Design review: an antibody Fv against a PCRF domain-containing protein

The target was a PCRF domain-containing protein from Gammaproteobacteria, possibly a single domain of it. The site comprised two helical stretches and the loop between them.

Target sequence: MKDSIKAKLQSLIERQEEVSALLSEAGIISYHNKFRDLSKEYSHLEPIVKSFKEYTQALEDKQDAYEMLNEKDAELVEMAKEELKFA

Starting Fv: VH: EVQLQQSGAELVKPGSSVKISCKTSGDISSVDIMNWVKQSHGKSLEWIGNILLRFGIVRYNQKFKGKATLTVDKSSSTAYIQLNSLTSEDSAVYYCARTVLSDDGEDHFNMKYWGQGTTLTVSS VL: DIVMTQSPASLSASVGDTVTITCRASEFIDEFLTWYQQKQGGSPQLLVYAASNLYDAVPSRFSGSGSGTQFSLKINRLQPEDFGTYYCQHTLIIPTAFGGGTKLEIK

Predicted complex (target, then binder):
């Protein structure tokens, strides 16, 4: 896996963790619009991050990650799902 | 219209643990929250924490960290509170209460729907 | 943490009376104040949100007011079904907190 693509994947994992932390902040209950936007973002990130975590586990069993390296979110999720069919 | 059904009353010994369930009806969105509230006899209500029903993201009152654990089973639409290392001070009525936010934001994180309450008695 | 102080702790009144319950926050909470009613043997029920907005189907004889740190719930033409315990709650930050309650009893 290319280092630029590993960096991209890591940034999505970190963003999901950041969104989770923001949703847990003490002041979030007074900012309902921000809460909704963060919940929407979490919903978009969850399947992507889940697929990449499953792919990363399969990679430690030595498999090619290149077909999962599409830059678009929807394409990344579809490619991760296809890779899991063959892992 | 949302209905919340809690598990029945519990009589337990000090030092044990208990798990109280709260089954919710209705569709669950990404913004729906289940709160847990303690009401001791002769005392006001205390907020224990809440859980984002779709994702299991929890928030705790620091006073209850280590005492309470909040979980959700998405397949059964059931939220849980587990209370550990029980003492007589944990004897109370425990409520689940659901916050539902509308798209227009008029709900302001209010607890719109409440369960019937679960009485916990910790007796030596 | 923000502490909510409710007064009076109990109140006796007759049907037809007008009563006022007050709630003070230890810190500025803007309008993030909710009122609940709990009848004997029941669960709390939402009455007022954002200090002054009546929740669905709550009679107009209830009114909430205030902002900042000082809040009131007023009940006009008290009815038999209005007796019970009233709680305020701030919803500004976690942990959210309730007032100590005001028990409204029939005289």
């Amino acid at each position: 896996m290319k280092d630029s693509i590993k960096a991209k994947l890591q940034s999505l994992i970190e963003r999901q963790e950041e969104v989770s932390a923001l949703l847990s902040e003490a002041g979030i209950i007074s900012y309902h619009n921000k809460f909704r936007d963060l919940s929407k973002e979490y919903s978009h990130l969850e399947p992507i991050v889940k697929s990449f975590k499953e792919y990363t586990q399969a990679l430690e069993d030595k498999q090619d990650a290149y077909e999962m390296l599409n830059e678009k979110d929807a394409e990344l999720v579809e490619m991760a799902k296809e890779e899991l069919k063959f892992a | 219209e949302v209905q919340l059904q809690q598990s029945g009353a519990e009589l337990v010994k000090p030092g044990s643990s208990v798990k109280i369930s709260c089954k919710t009806s209705g569709d669950i969105s990404s913004v729906d929250i289940m709160n847990w509230v303690k009401q001791s006899h002769g005392k006001s209500l205390e907020w224990i924490g809440n859980i984002l029903l779709r994702f299991g993201i929890v928030r705790y009152n620091q006073k209850f960290k280590g005492k309470a654990t909040l979980t959700v089973d998405k397949s059964s639409s059931t939220a849980y509170i587990q209370l550990n290392s029980l003492t007589s001070e944990d004897s109370a009525v425990y409520y689940c209460a659901r916050t539902v936010l509308s798209d227009d934001g008029e709900d302001h994180f209010n607890m719109k729907y409440w369960g019937q309450g679960t009485t916990l008695t910790v007796s030596s | 943490d923000i502490v909510m102080t409710q007064s009076p702790a109990s109140l006796s009144a007759s049907v037809g009376d007008t009563v006022t319950i007050t709630c003070r926050a230890s810190e500025f909470i803007d309008e993030f104040l909710t009122w609940y009613q709990q009848k004997q043997g029941g669960s709390p029920q939402l009455l007022v949100y954002a200090a002054s907005n009546l929740y669905d189907a709550v009679p107009s004889r209830f009114s909430g007011s205030g902002s900042g740190t000082q809040f009131s719930l007023k009940i006009n033409r008290l009815q038999p079904e209005d007796f019970g315990t009233y709680y305020c709650q701030h919803t500004l930050i976690i942990p959210t907190a309730f007032g100590g309650g005001t028990k409204l009893e029939i005289k």

All structures and changes in binding described here were computational predictions, and none was observed experimentally. Binder residues are marked HC (heavy chain) or LC (light chain), and unmarked residues are the target's. Numbering is sequential along each chain.

1. LC I93L/I94Y altered CDR-L3 of the starting Fv, which had no reliable pose from which to read contacts. The mutant was expected to be a weaker binder. It could not be placed either, so the loss went unexplained.

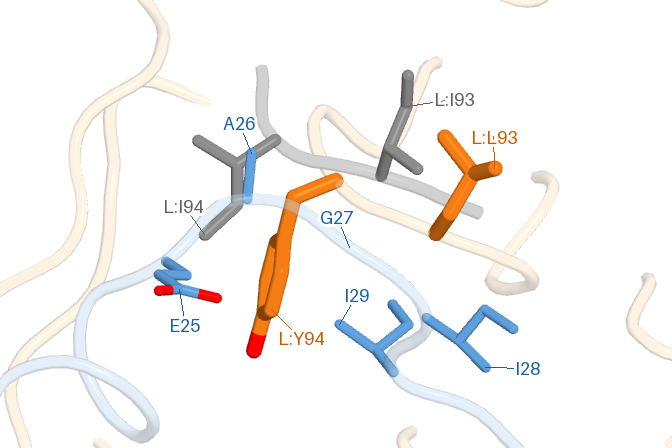
LC I93L/I94Y near target residues Glu25 to Ile29, with old side chains in gray, new ones in orange and the target's in blue. These views use one predicted model apiece and draw its polar contacts as dashes; some don't hold up in repeat predictions, and the text doesn't count them.

2. HC S30I/V31T changed two CDR-H1 residues, also without defined contacts. A stronger binder was expected, and this became the current lead. A credible pose emerged, with HC Ile30 against Ser39, Lys40 and Ser43, and HC Thr31 against Phe35 and Arg36. Together they probably seated the loop along the helix.

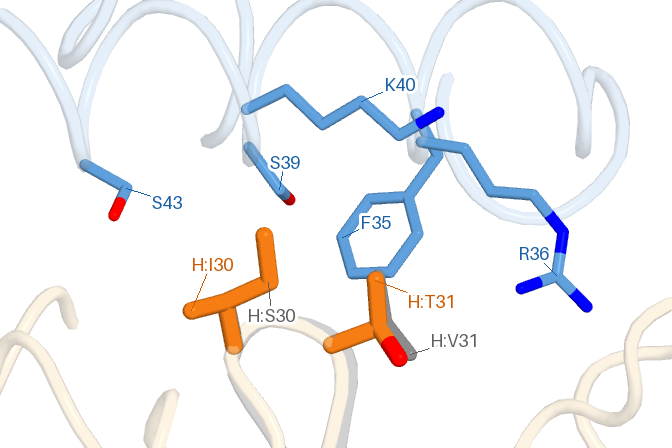
HC S30I/V31T beside target Phe35, Arg36, Ser39, Lys40 and Ser43.

3. HC D107Q with LC T91M replaced a CDR-H3 aspartate whose backbone hydrogen-bonded to His32 and a CDR-L3 threonine that grazed Ile29 and Ser30. The prediction was a much weaker binder. No dependable pose remained to show whether lost charge or added bulk was responsible.

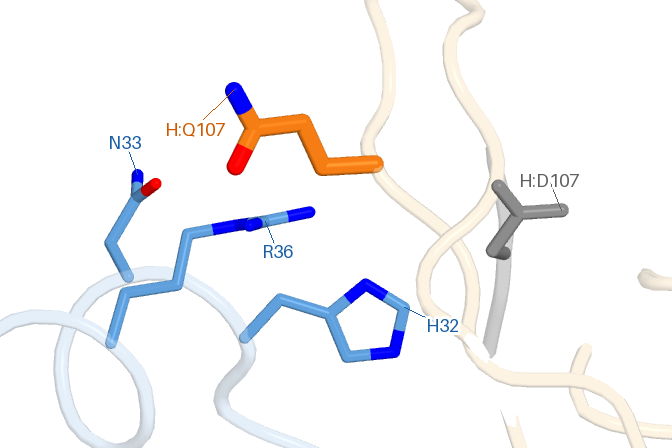
HC D107Q, overlaid on the earlier pose, near target His32, Asn33 and Arg36.

4. HC T31V/F55H restored valine where threonine met Phe35 and Arg36, and replaced a CDR-H2 ring lying against Tyr42, Ser43 and Glu46. This mutant was expected to be a far weaker binder. Its placement was uncertain, and it could not by itself separate the two mutations.

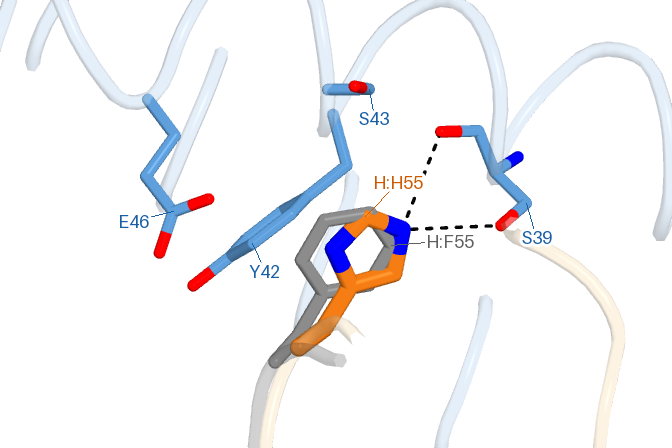
HC F55H beside target Ser39, Tyr42, Ser43 and Glu46.

5. HC R59F/D103Y removed a CDR-H2 arginine that hydrogen-bonded to the Leu23 backbone and touched Ser24, plus a CDR-H3 aspartate that brushed Arg36. A much weaker binder was predicted, with no clear pose. Phenylalanine cannot donate that hydrogen bond, which may have contributed.

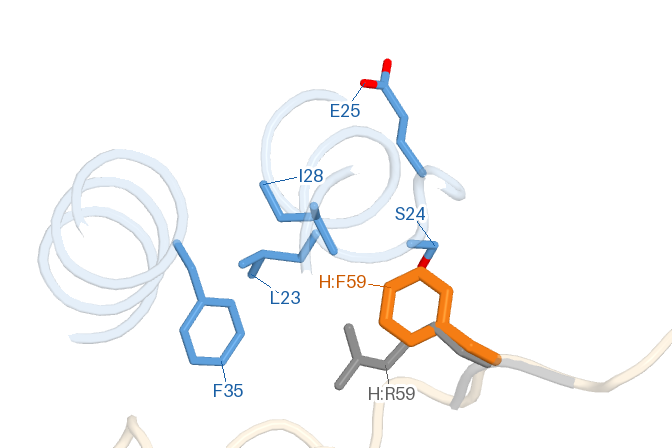
HC R59F, overlaid on the earlier pose, near target Leu23, Ser24 and Ile28.

6. HC F55V exchanged the ring contacting Tyr42, Ser43 and Glu46 for a small branched side chain. The mutant was expected to be a weaker binder and lacked a reliable pose. Valine was probably too short to cover the same helical surface.

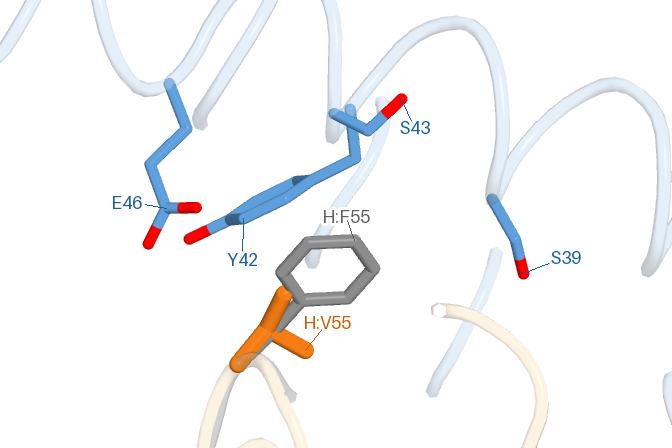
HC F55V with target Ser39, Tyr42, Ser43 and Glu46.

7. HC I57N put an amide where a CDR-H2 isoleucine rested against Ser20 and Tyr42. The expected result was a far weaker binder. Its contacts were unresolved, but asparagine plausibly made a poor replacement for a nonpolar group bridging the two helices.

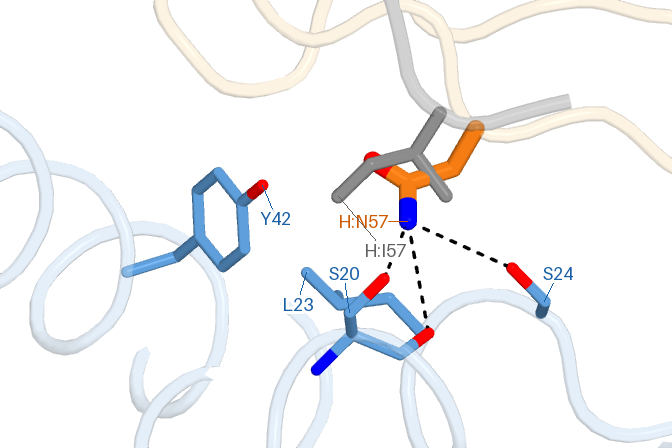
HC I57N near target Ser20, Leu23, Ser24 and Tyr42.

8. HC F55G removed the side chain that met Tyr42, Ser43 and Glu46. This was predicted to be a much weaker binder, without a settled pose. The drop exceeded that for valine, probably because glycine offered no side-chain surface and also loosened the loop.

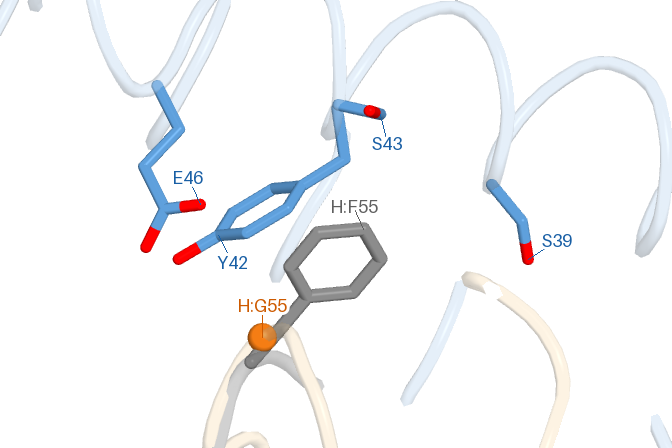
HC F55G facing target Ser39, Tyr42, Ser43 and Glu46.

9. HC R59V with LC F32T changed the arginine at Leu23 and Ser24, and a CDR-L1 ring touching Ser30. The pair was expected to give a weaker binder. No trustworthy pose resulted, and losing either the hydrogen bond or the ring could have mattered.

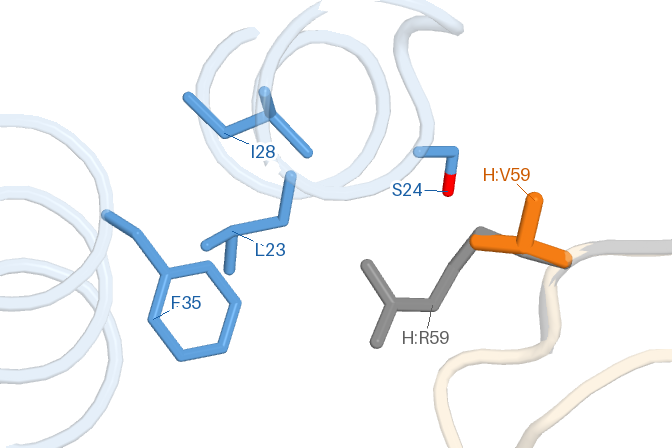
HC R59V near target Leu23, Ser24, Ile28 and Phe35.

10. HC F55H, now alone, altered the ring against Tyr42, Ser43 and Glu46. A weaker binder was predicted. Histidine kept Tyr42 and Ser43, touched Ser39 and hydrogen-bonded to its backbone, but missed Glu46. HC Ile57 gained Leu23, while HC Ile30 lost Ser43. The new bond apparently did not compensate for a smaller, more polar ring. The steeper drop in mutant 4 suggested that HC Thr31 was preferable to valine, at least alongside this histidine.

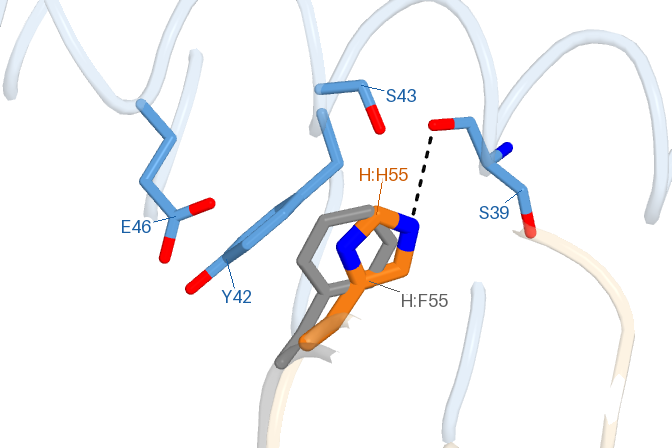
HC F55H with target Ser39, Tyr42, Ser43 and Glu46.

11. HC I30S/F55L replaced the isoleucine on Ser39, Lys40 and Ser43 and the phenylalanine on Tyr42, Ser43 and Glu46. The mutant was expected to be a weaker binder. It could not be placed reliably, perhaps because two neighboring nonpolar contacts shrank at once.

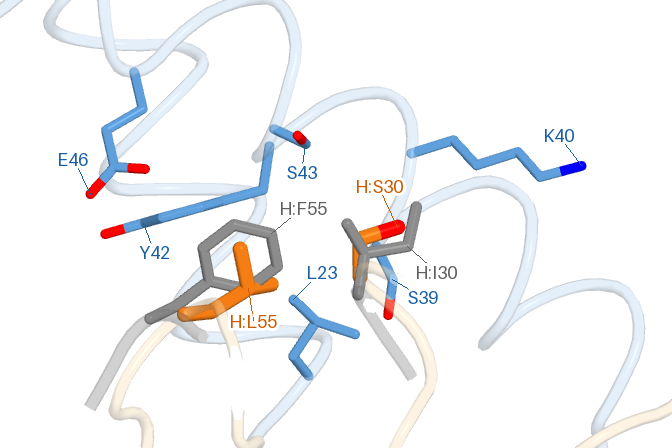
HC I30S/F55L near target Ser39, Lys40, Tyr42, Ser43 and Glu46.

12. LC I94D introduced a charge where isoleucine touched Ala26 and Ile29 and shared a backbone-to-backbone hydrogen bond with Ala26. The prediction was a weaker binder. Aspartate retained both Ala26 interactions but lost Ile29. HC Arg59 lost its bond to Leu23 and met Ile28, while HC Ile57 gained Leu23. A carboxylate probably suited this nonpolar loop poorly.

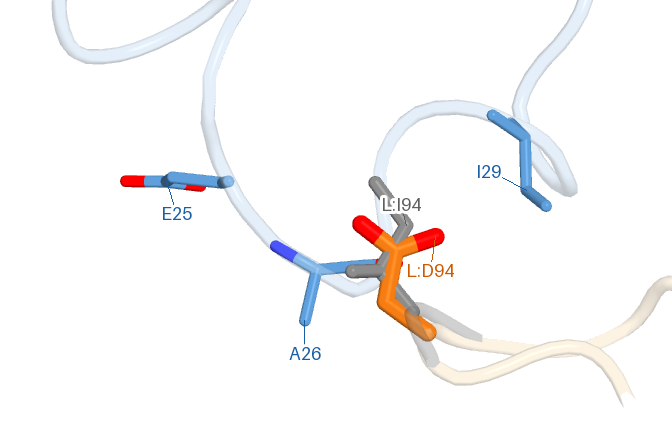
LC I94D beside target Glu25, Ala26 and Ile29.

13. HC I30P/F55L changed the two residues that together covered Ser39, Lys40, Tyr42, Ser43 and Glu46. This was expected to be a weaker binder. Proline held Ser39 and Ser43, leucine met Ser39, Tyr42 and Ser43, and HC Ile57 gained Leu23. The missing Lys40 contact or aromatic ring may have accounted for the loss.

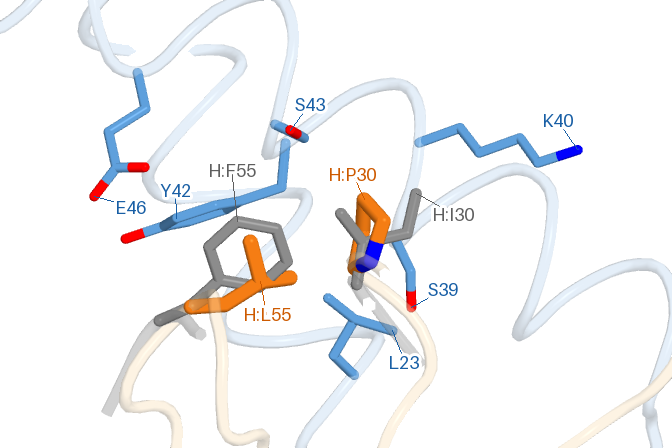
HC I30P/F55L near target Ser39, Lys40, Tyr42, Ser43 and Glu46.

14. HC I33K/S102R replaced a CDR-H1 isoleucine against Phe35 and a CDR-H3 serine whose backbone hydrogen-bonded to Arg36. A far weaker binder was expected, and the pose became uncertain. Burying lysine beside Phe35 and bringing arginine near Arg36 were both plausible penalties.

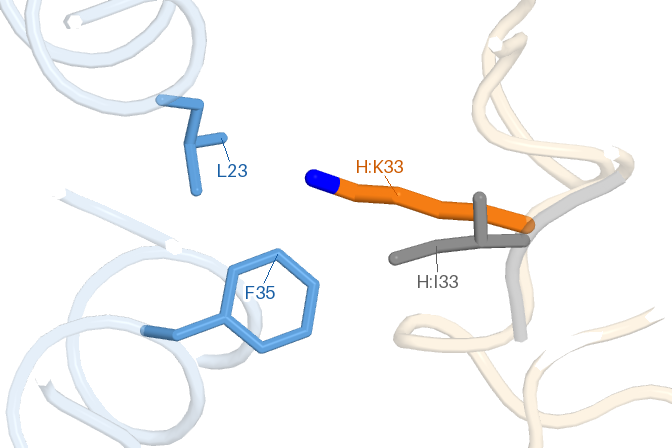
HC I33K, overlaid on the earlier pose, near target Leu23 and Phe35.

15. HC L52I moved the branch point of a CDR-H2 side chain touching Phe35. The mutant was expected to be a much stronger binder and became the current lead. Isoleucine reached Leu23 as well as Phe35, while HC Phe55 traded Glu46 for Ser39. With size unchanged, a better fit to this hydrophobic patch was the likely reason.

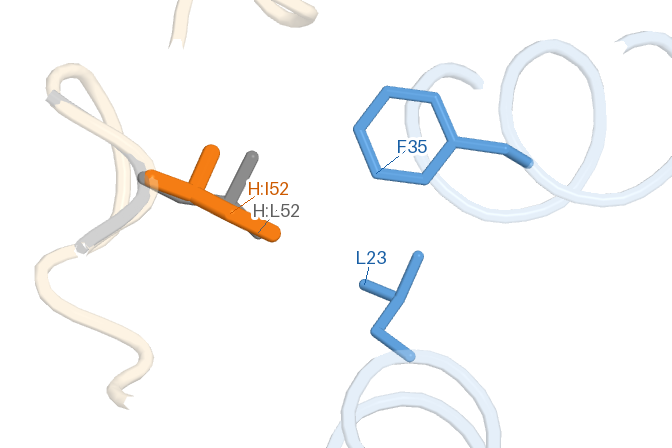
HC L52I beside target Leu23 and Phe35.

16. LC L92Y/I94N changed a CDR-L3 leucine whose backbone hydrogen-bonded to Ser30 and the isoleucine at Ala26 and Ile29. Predicted to be a stronger binder, it took over as the current lead. Both backbone bonds persisted, tyrosine added contact with Ser30, and asparagine kept Ala26 and Ile29. HC Phe109 gained Phe35, and LC Ile93 gained Gly27. Closer seating on the target loop may have helped, though neither mutation was tested alone.

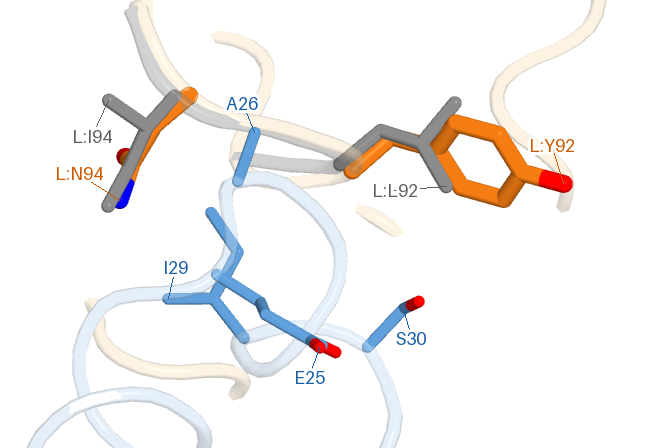
LC L92Y/I94N near target Glu25, Ala26, Ile29 and Ser30.

17. LC I93E/N94Y replaced the isoleucine against Ala26 and Gly27 and the asparagine against Ala26 and Ile29. The expectation was a much weaker binder. Glutamate touched only Ala26, whereas tyrosine kept its predecessor's interactions and added Ile28. Either the charge or the bulk may have hurt, and LC Tyr94 had also featured in the predicted loss of mutant 1.

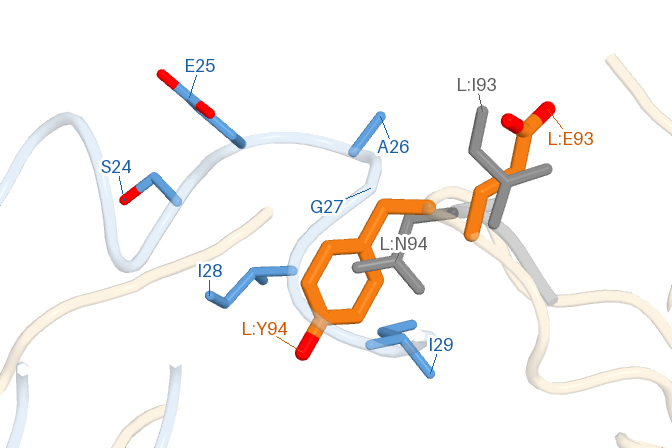
LC I93E/N94Y along target residues Ser24 to Ile29.

18. HC I30Q put a polar side chain where isoleucine lay across Ser39, Lys40 and Ser43. This mutant was expected to be a far weaker binder. Glutamine made only a hydrogen bond to Ser43, apparently a poor exchange for the nonpolar contact.

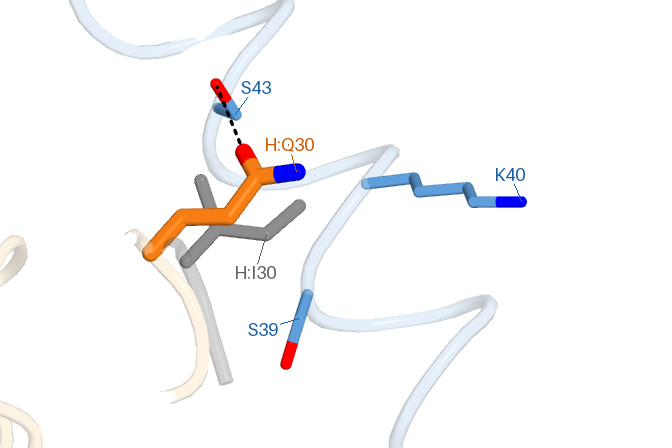
HC I30Q beside target Ser39, Lys40 and Ser43.

The best design overall was mutant 16, carrying HC S30I/V31T/L52I and LC L92Y/I94N. It had a confidently modelled interface and was expected to be a much stronger binder than the starting Fv.

Final Fv: VH: EVQLQQSGAELVKPGSSVKISCKTSGDISITDIMNWVKQSHGKSLEWIGNIILRFGIVRYNQKFKGKATLTVDKSSSTAYIQLNSLTSEDSAVYYCARTVLSDDGEDHFNMKYWGQGTTLTVSS VL: DIVMTQSPASLSASVGDTVTITCRASEFIDEFLTWYQQKQGGSPQLLVYAASNLYDAVPSRFSGSGSGTQFSLKINRLQPEDFGTYYCQHTYINPTAFGGGTKLEIK

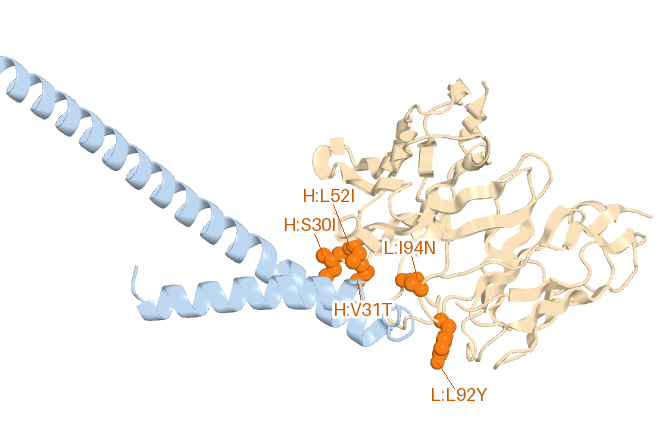
The whole final complex, with the target in pale blue, the binder in pale orange and side chains differing from the start as orange spheres.

The predictions favored well-fitted nonpolar side chains against the target's helices: HC Ile52 on Leu23 and Phe35, HC Ile30 across Ser39, Lys40 and Ser43, and HC Phe55 and HC Ile57 around Tyr42. Phe35 was further enclosed by HC Thr31, HC Ile33, HC Leu101 and HC Phe109. Polar links surrounded this core, from HC Arg59 to the Leu23 backbone, from the CDR-H3 backbone to His32 and Arg36, and through an untested salt bridge between HC Lys74 and Glu46.

At the target loop, the predictions favored aromatic LC Tyr92 and LC Phe32 by Ser30, nonpolar LC Ile93 and neutral LC Asn94, with the backbone bonds to Ala26 and Ser30 intact. They disfavored smaller or more polar residues at HC 55, amides at HC 30 and HC 57, and aspartate at LC 94. Paired mutations argued less directly against replacing HC Arg59 or HC Asp107, adding positive charge near Phe35 and Arg36, or using LC Glu93 or LC Tyr94. At both HC 30 and HC 55, a new hydrogen bond was predicted to be worth less than the nonpolar contact it replaced.